# Mutating a helical minibinder against an acyl carrier protein

A serine in an Asp-Ser-Leu motif, where acyl carrier proteins typically carry their phosphopantetheine arm, is the landmark of this site on the Actinomadura acyl carrier protein.

Target: MQEHTRQRPTSEALRAMVAEIMEIDVGEVTPEASFPTDLGMDSLQKTAVVVAMEQRFGVTLAPEQAAEARSVDDLLRLVGGEV

Starting binder, 94 residues: SRRDLDRLAAILDELKDELEDLILALLKFRREVKARIREFERARARGKGGRRADRRIRRLEEILDIIDYVMEIVAEYKYAVADAEEELEREARQ

Predicted structure:
Amino acid sequence: MQEHTRQRPTSEALRAMVAEIMEIDVGEVTPEASFPTDLGMDSLQKTAVVVAMEQRFGVTLAPEQAAEARSVDDLLRLVGGEV
Amino acid sequence: SRRDLDRLAAILDELKDELEDLILALLKFRREVKARIREFERARARGKGGRRADRRIRRLEEILDIIDYVMEIVAEYKYAVADAEEELEREARQ
């Protein structure tokens, strides 16, 4: 059984994950903060966020969908997570 | 067999965990390299290092390019593992 029943990510869980990867305070990672412009996230950091999200929460994102996401809110919308 | 498919899926799950760990380790190493570049840049701004500092900064930037390249390969492997797991899940359901 590949897929376990994993908790859908919450806004708080994704914010904590992004803050961990970016090594910034979670208060800086508001749900609407822009990854490239507000947080200064580059493509490698974005790759790490996507990989961690897929592994930790058991989701799969198409590369185009992942590339279009620009905030925690965008990621939540892609996976149907709780705000 | 079903038992074989279950063993392969477990191996792929473990590999996915290892790929995430590698990604995080590469980001940590990348940050350390960038911090060292900033150290040389600060020394140069104070009038120290000159041409030697420029060469060291270029070498460290080459290391950053290698890290970026390895990250791309690891991401490709992540997608390949995900595809293989999907195939195993489909076979296990048959």

All structures and outcomes here are computed predictions, and none comes from an assay. Each step mutates the template, the best design so far. The first template has no reliably modelled position on the target.

## R30K and I67V

What do two conservative mutations do? Binder Arg30 in helix 1 and Ile67 in helix 2 have no established contacts. The pair is computed to be unfavorable, and with the binder still unplaced, no contact explains why.

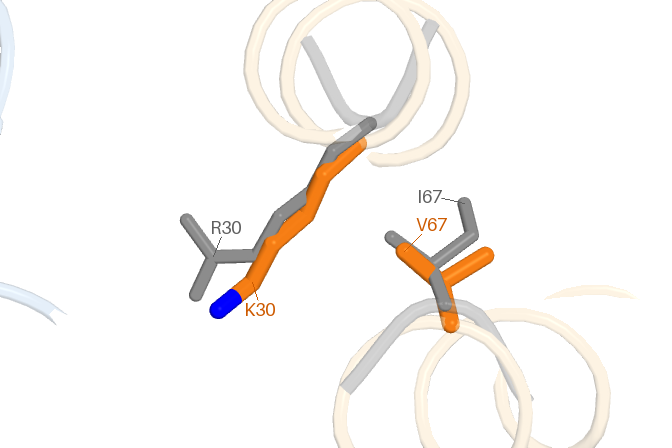
R30K and I67V, with the old binder overlaid on the new pose, old side chains gray and new ones orange; target residues, blue in these close-ups, are too distant to draw. Each close-up shows one of several predicted models, with close polar atoms joined by dashes; the discussion ignores those that don't recur across predictions.

## D6E and A75L

What about two longer side chains? Neither Asp6 in binder helix 1 nor Ala75 in helix 2 has a known partner. The modelled interface deteriorates, and the binder's position stays uncertain.

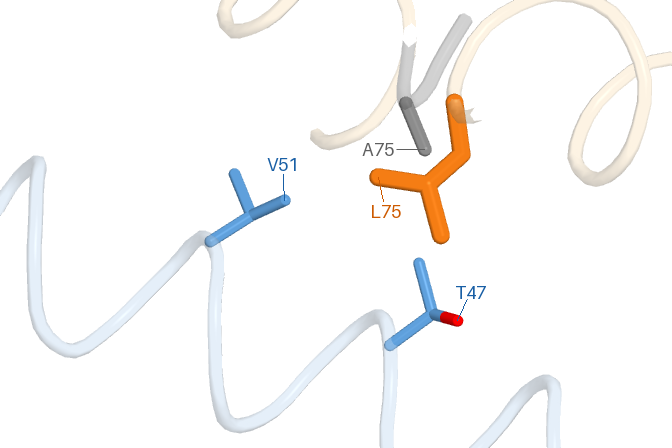
A75L with target Thr47 and Val51.

## D68T

How does removing an acid fare? Binder Asp68, in helix 2, has no dependable contacts. Threonine is predicted to be harmful, with no settled pose to suggest a cause.

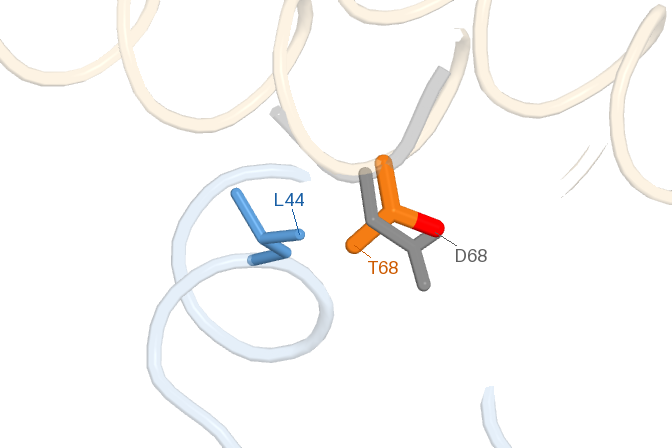
D68T with target Leu44, the old binder overlaid on the new pose.

## E20W and E89H

Can rings stand in for glutamates? Binder Glu20 in helix 1 and Glu89 in helix 2 both lack defined partners. Together the mutations are computed to be unfavorable, and neither ring finds a reliable contact.

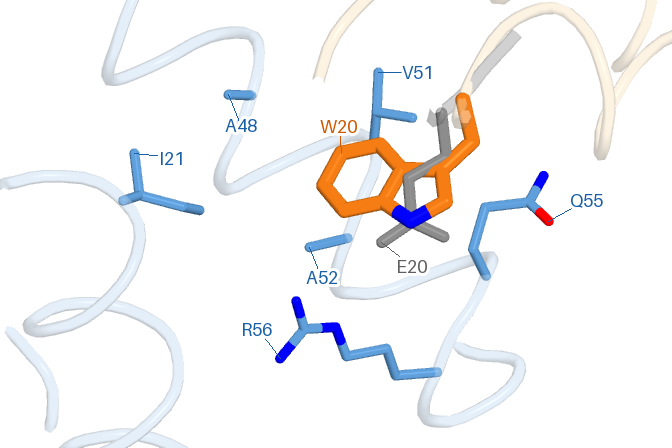
E20W with target Ile21, Ala48, Val51, Ala52, Gln55 and Arg56.

## R30T

What if binder Arg30, still without a known partner, becomes small and neutral? The modelled interface deteriorates. Placement remains too doubtful to explain the result.

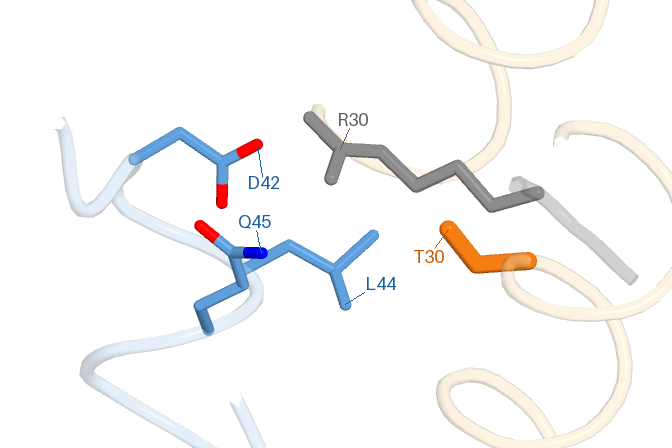
R30T with target Asp42, Leu44 and Gln45.

## E89Q

Does the charge on binder Glu89, which has no established contact, matter? Glutamine is predicted to be harmless but brings no gain or defined pose, so the template stays.

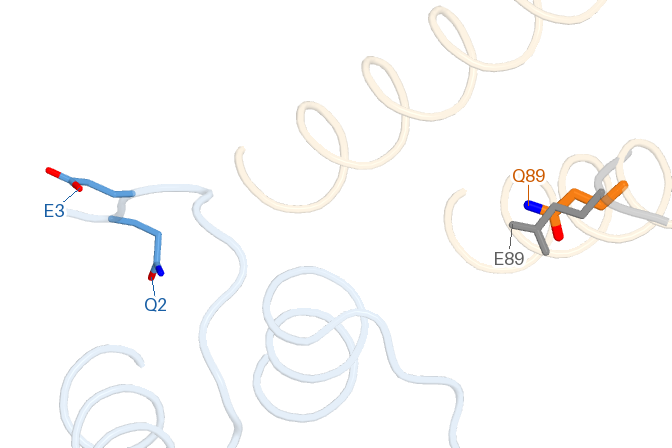
E89Q with target Gln2 and Glu3.

## L24F

What does an aromatic ring do in place of binder Leu24, in helix 1 and without reliable contacts? The modelled interface is essentially unchanged and still uncertain. Leucine is kept.

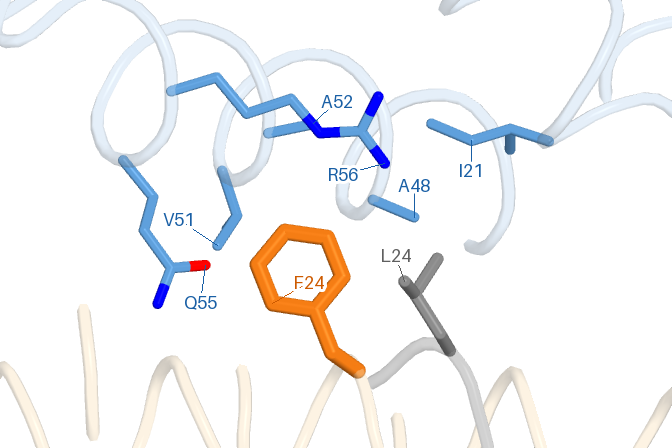
L24F with target Ile21, Ala48, Val51, Ala52, Gln55 and Arg56.

## L24E and D68E

How do glutamates fare at binder Leu24 and Asp68, neither yet placed against the target? The combination is computed to be unfavorable. Losing a hydrophobic side chain may contribute, but no trustworthy pose confirms it.

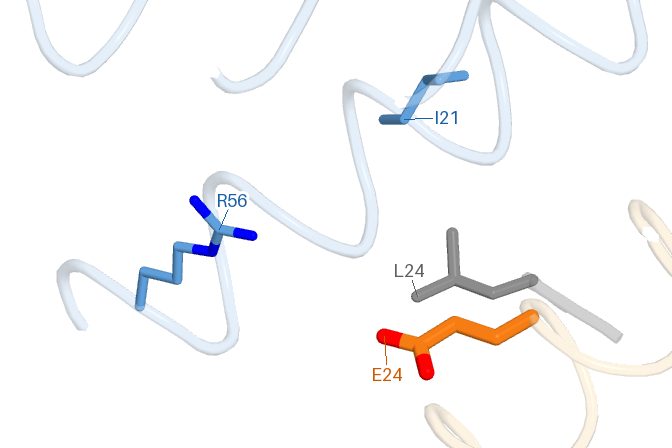
L24E with target Ile21 and Arg56.

## R31Y and K78E

What follows when two positive charges go? Binder Arg31 in helix 1 and Lys78 in helix 2 have no defined partners. The pair is predicted to be harmful, for reasons the unplaced binder cannot reveal.

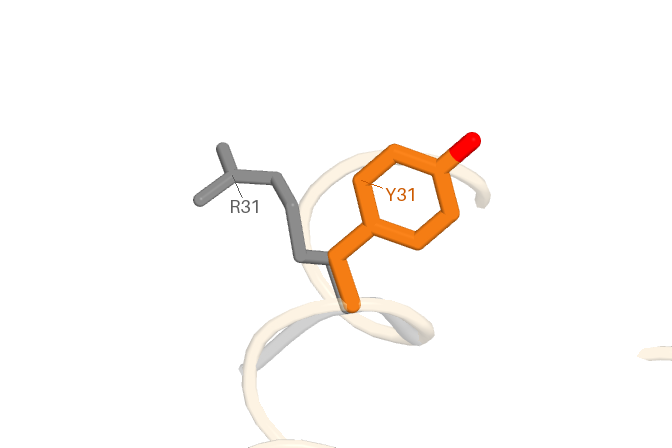
R31Y, the old binder overlaid on the new pose, with no target residue near enough to draw.

## K78Y and E86Q

What about two neutral replacements in helix 2? Binder Lys78 and Glu86 begin without dependable contacts. The modelled interface improves, and both mutations enter the template.

The binder now has a credible pose. Its Tyr78 rests against target Val51, while its Gln86 only grazes Thr60 and Ala62. A ring covering exposed valine is a plausible reason, though neither mutation is tested alone.

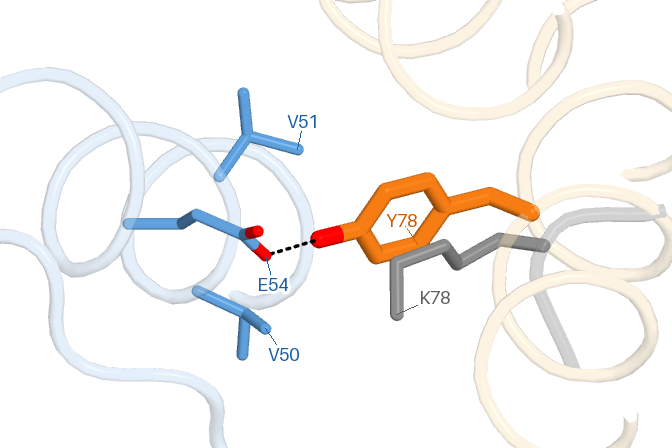
K78Y with target Val50, Val51 and Glu54, the old binder overlaid on the new pose.

## K16G

What happens if binder Lys16, in helix 1 and salt-bridged to target Glu54, loses its side chain? Glycine is computed to be unfavorable, and the pose becomes uncertain. The lost charge pair and glycine's poor helix propensity could both contribute.

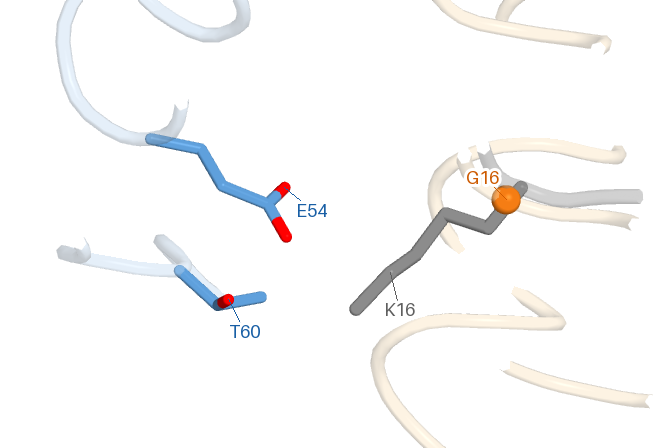
K16G with target Glu54 and Thr60.

## E20K and A75G

How does a charge reversal combine with a glycine? Binder Glu20 lies against target Val51, Glu54 and Gln55, hydrogen bonding to Gln55 but sitting close to Glu54's like charge. Binder Ala75 touches target Thr47.

The modelled interface deteriorates and loses its defined pose. Lysine should relieve the repulsion, so it may suit Val51 poorly, or glycine may cost packing and helix stability.

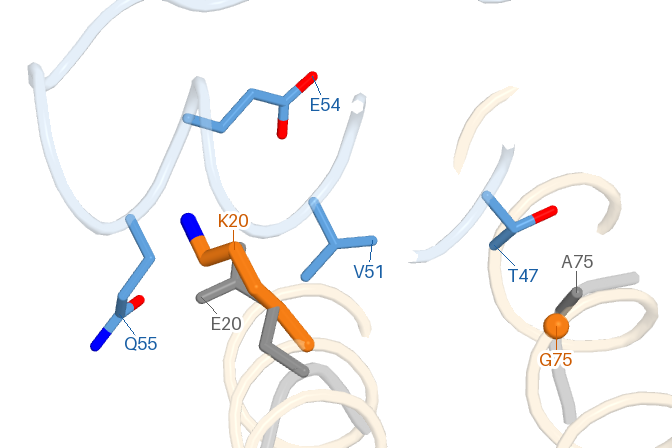
E20K and A75G with target Thr47, Val51, Glu54 and Gln55.

## E20I and E61S

What if isoleucine and serine replace two acids? Binder Glu20 has the contacts just described, while Glu61 in helix 2 has no lasting ones. The pair is predicted to be helpful and is carried forward.

Binder Ile20 meets target Val51, Ala52 and Gln55, and Ser61 makes no steady contact. The pose shifts: binder Asp13 and Lys16 hydrogen bond to target Gln55, Lys16 loses its salt bridge, and Ile23 leaves target Thr47 and Val51. A compact, uncharged side chain probably fits here better than acid, lysine or bulky tryptophan, although every mutation at this position has a companion.

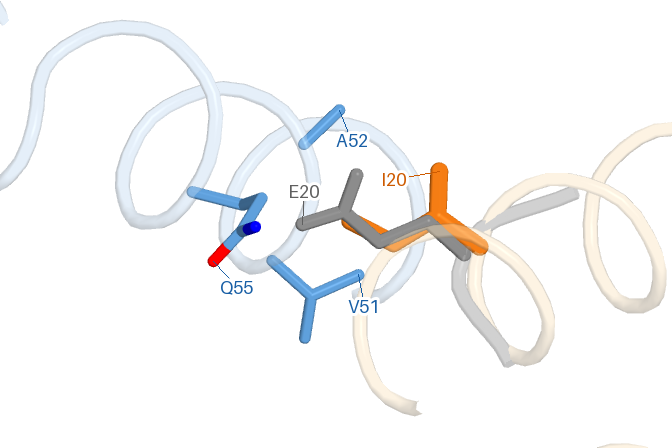
E20I with target Val51, Ala52 and Gln55, the old binder overlaid on the new pose.

## R30Y

How does tyrosine compare with binder Arg30, which now forms a salt bridge with target Asp42 and leans on Leu44? The modelled interface improves greatly, and Tyr30 joins the template.

The ring keeps the Leu44 contact without the salt bridge. The pose moves again, bringing binder Lys16 and Ile20 against target Glu54. Lys16 recovers its salt bridge, while it and Asp13 release Gln55. A broad ring may cover leucine better than arginine, lysine or threonine, though the last two are tried only on an unplaced template.

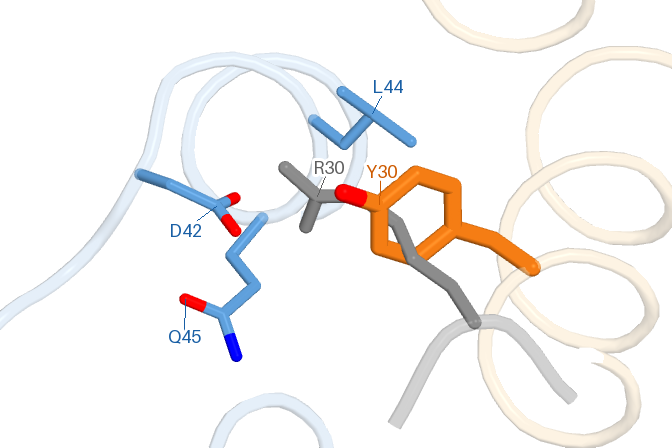
R30Y with target Asp42, Leu44 and Gln45.

## L27N

What does a polar side chain do at binder Leu27, in helix 1, which only brushes target Ile21, Leu44, Gln45 and Ala48? Asparagine is computed to be favorable and is kept.

Asn27 settles against target Gln45 and Ala48. Binder Arg31 gives up a backbone hydrogen bond to target Ile21 and a salt bridge with Glu23, instead pairing with Asp42 and touching Gln45. The small amide may suit this partly polar patch and leave room for that switch.

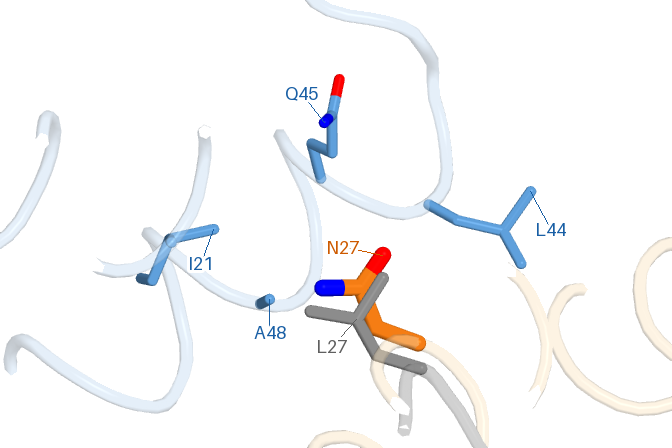
L27N with target Ile21, Leu44, Gln45 and Ala48.

## I23N and Y78M

What about asparagine and methionine beside target Val51? Binder Ile23, in helix 1, again contacts target Thr47 and Val51. Binder Tyr78 covers Val51 and hydrogen bonds to Glu54.

The modelled interface deteriorates sharply, and no reliable pose remains. Disturbing two contacts with Val51 and removing the tyrosine hydroxyl probably costs too much, but the mutations' shares cannot be separated.

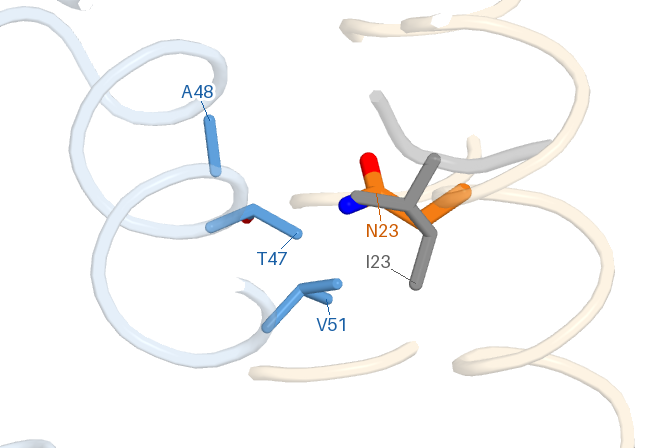
I23N with target Thr47, Ala48 and Val51.

## The resulting design

Which design comes out best? It carries E20I, L27N, R30Y, E61S, K78Y and E86Q, and its confidently modelled interface is far better than the start's.

Final binder: SRRDLDRLAAILDELKDELIDLILALNKFYREVKARIREFERARARGKGGRRADRRIRRLSEILDIIDYVMEIVAEYYYAVADAEQELEREARQ

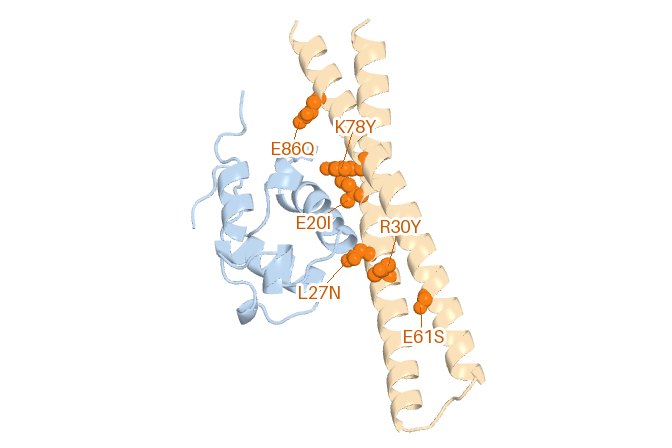
The whole final complex, with the target pale blue, the binder pale orange and side chains that differ from the start as orange spheres.

## What does this target want from a binder?

The predictions favor hydrophobic cover along the target helix bearing Leu44, Thr47, Ala48 and Val51. Binder Ile20, Ile23, Leu24 and Tyr78 surround Val51, while Tyr30, Met71 and Asp68 meet Leu44. Binder Tyr79 reaches target Val50 and Pro63. Tyrosine at binder position 30 has the strongest support from a single mutation.

At the edges, the models favor polar partners: binder Lys16 and Tyr78 for target Glu54, Arg31 for Asp42, and a small amide at position 27 beside Gln45.

They argue against glycine at binder position 16 and, less firmly because the mutations come in pairs, against charge at 20 or 24 and against replacing Ile23 and Tyr78 together. Acids near target Glu54 also look best avoided, although binder Glu85 remains close to it and its effect is untested.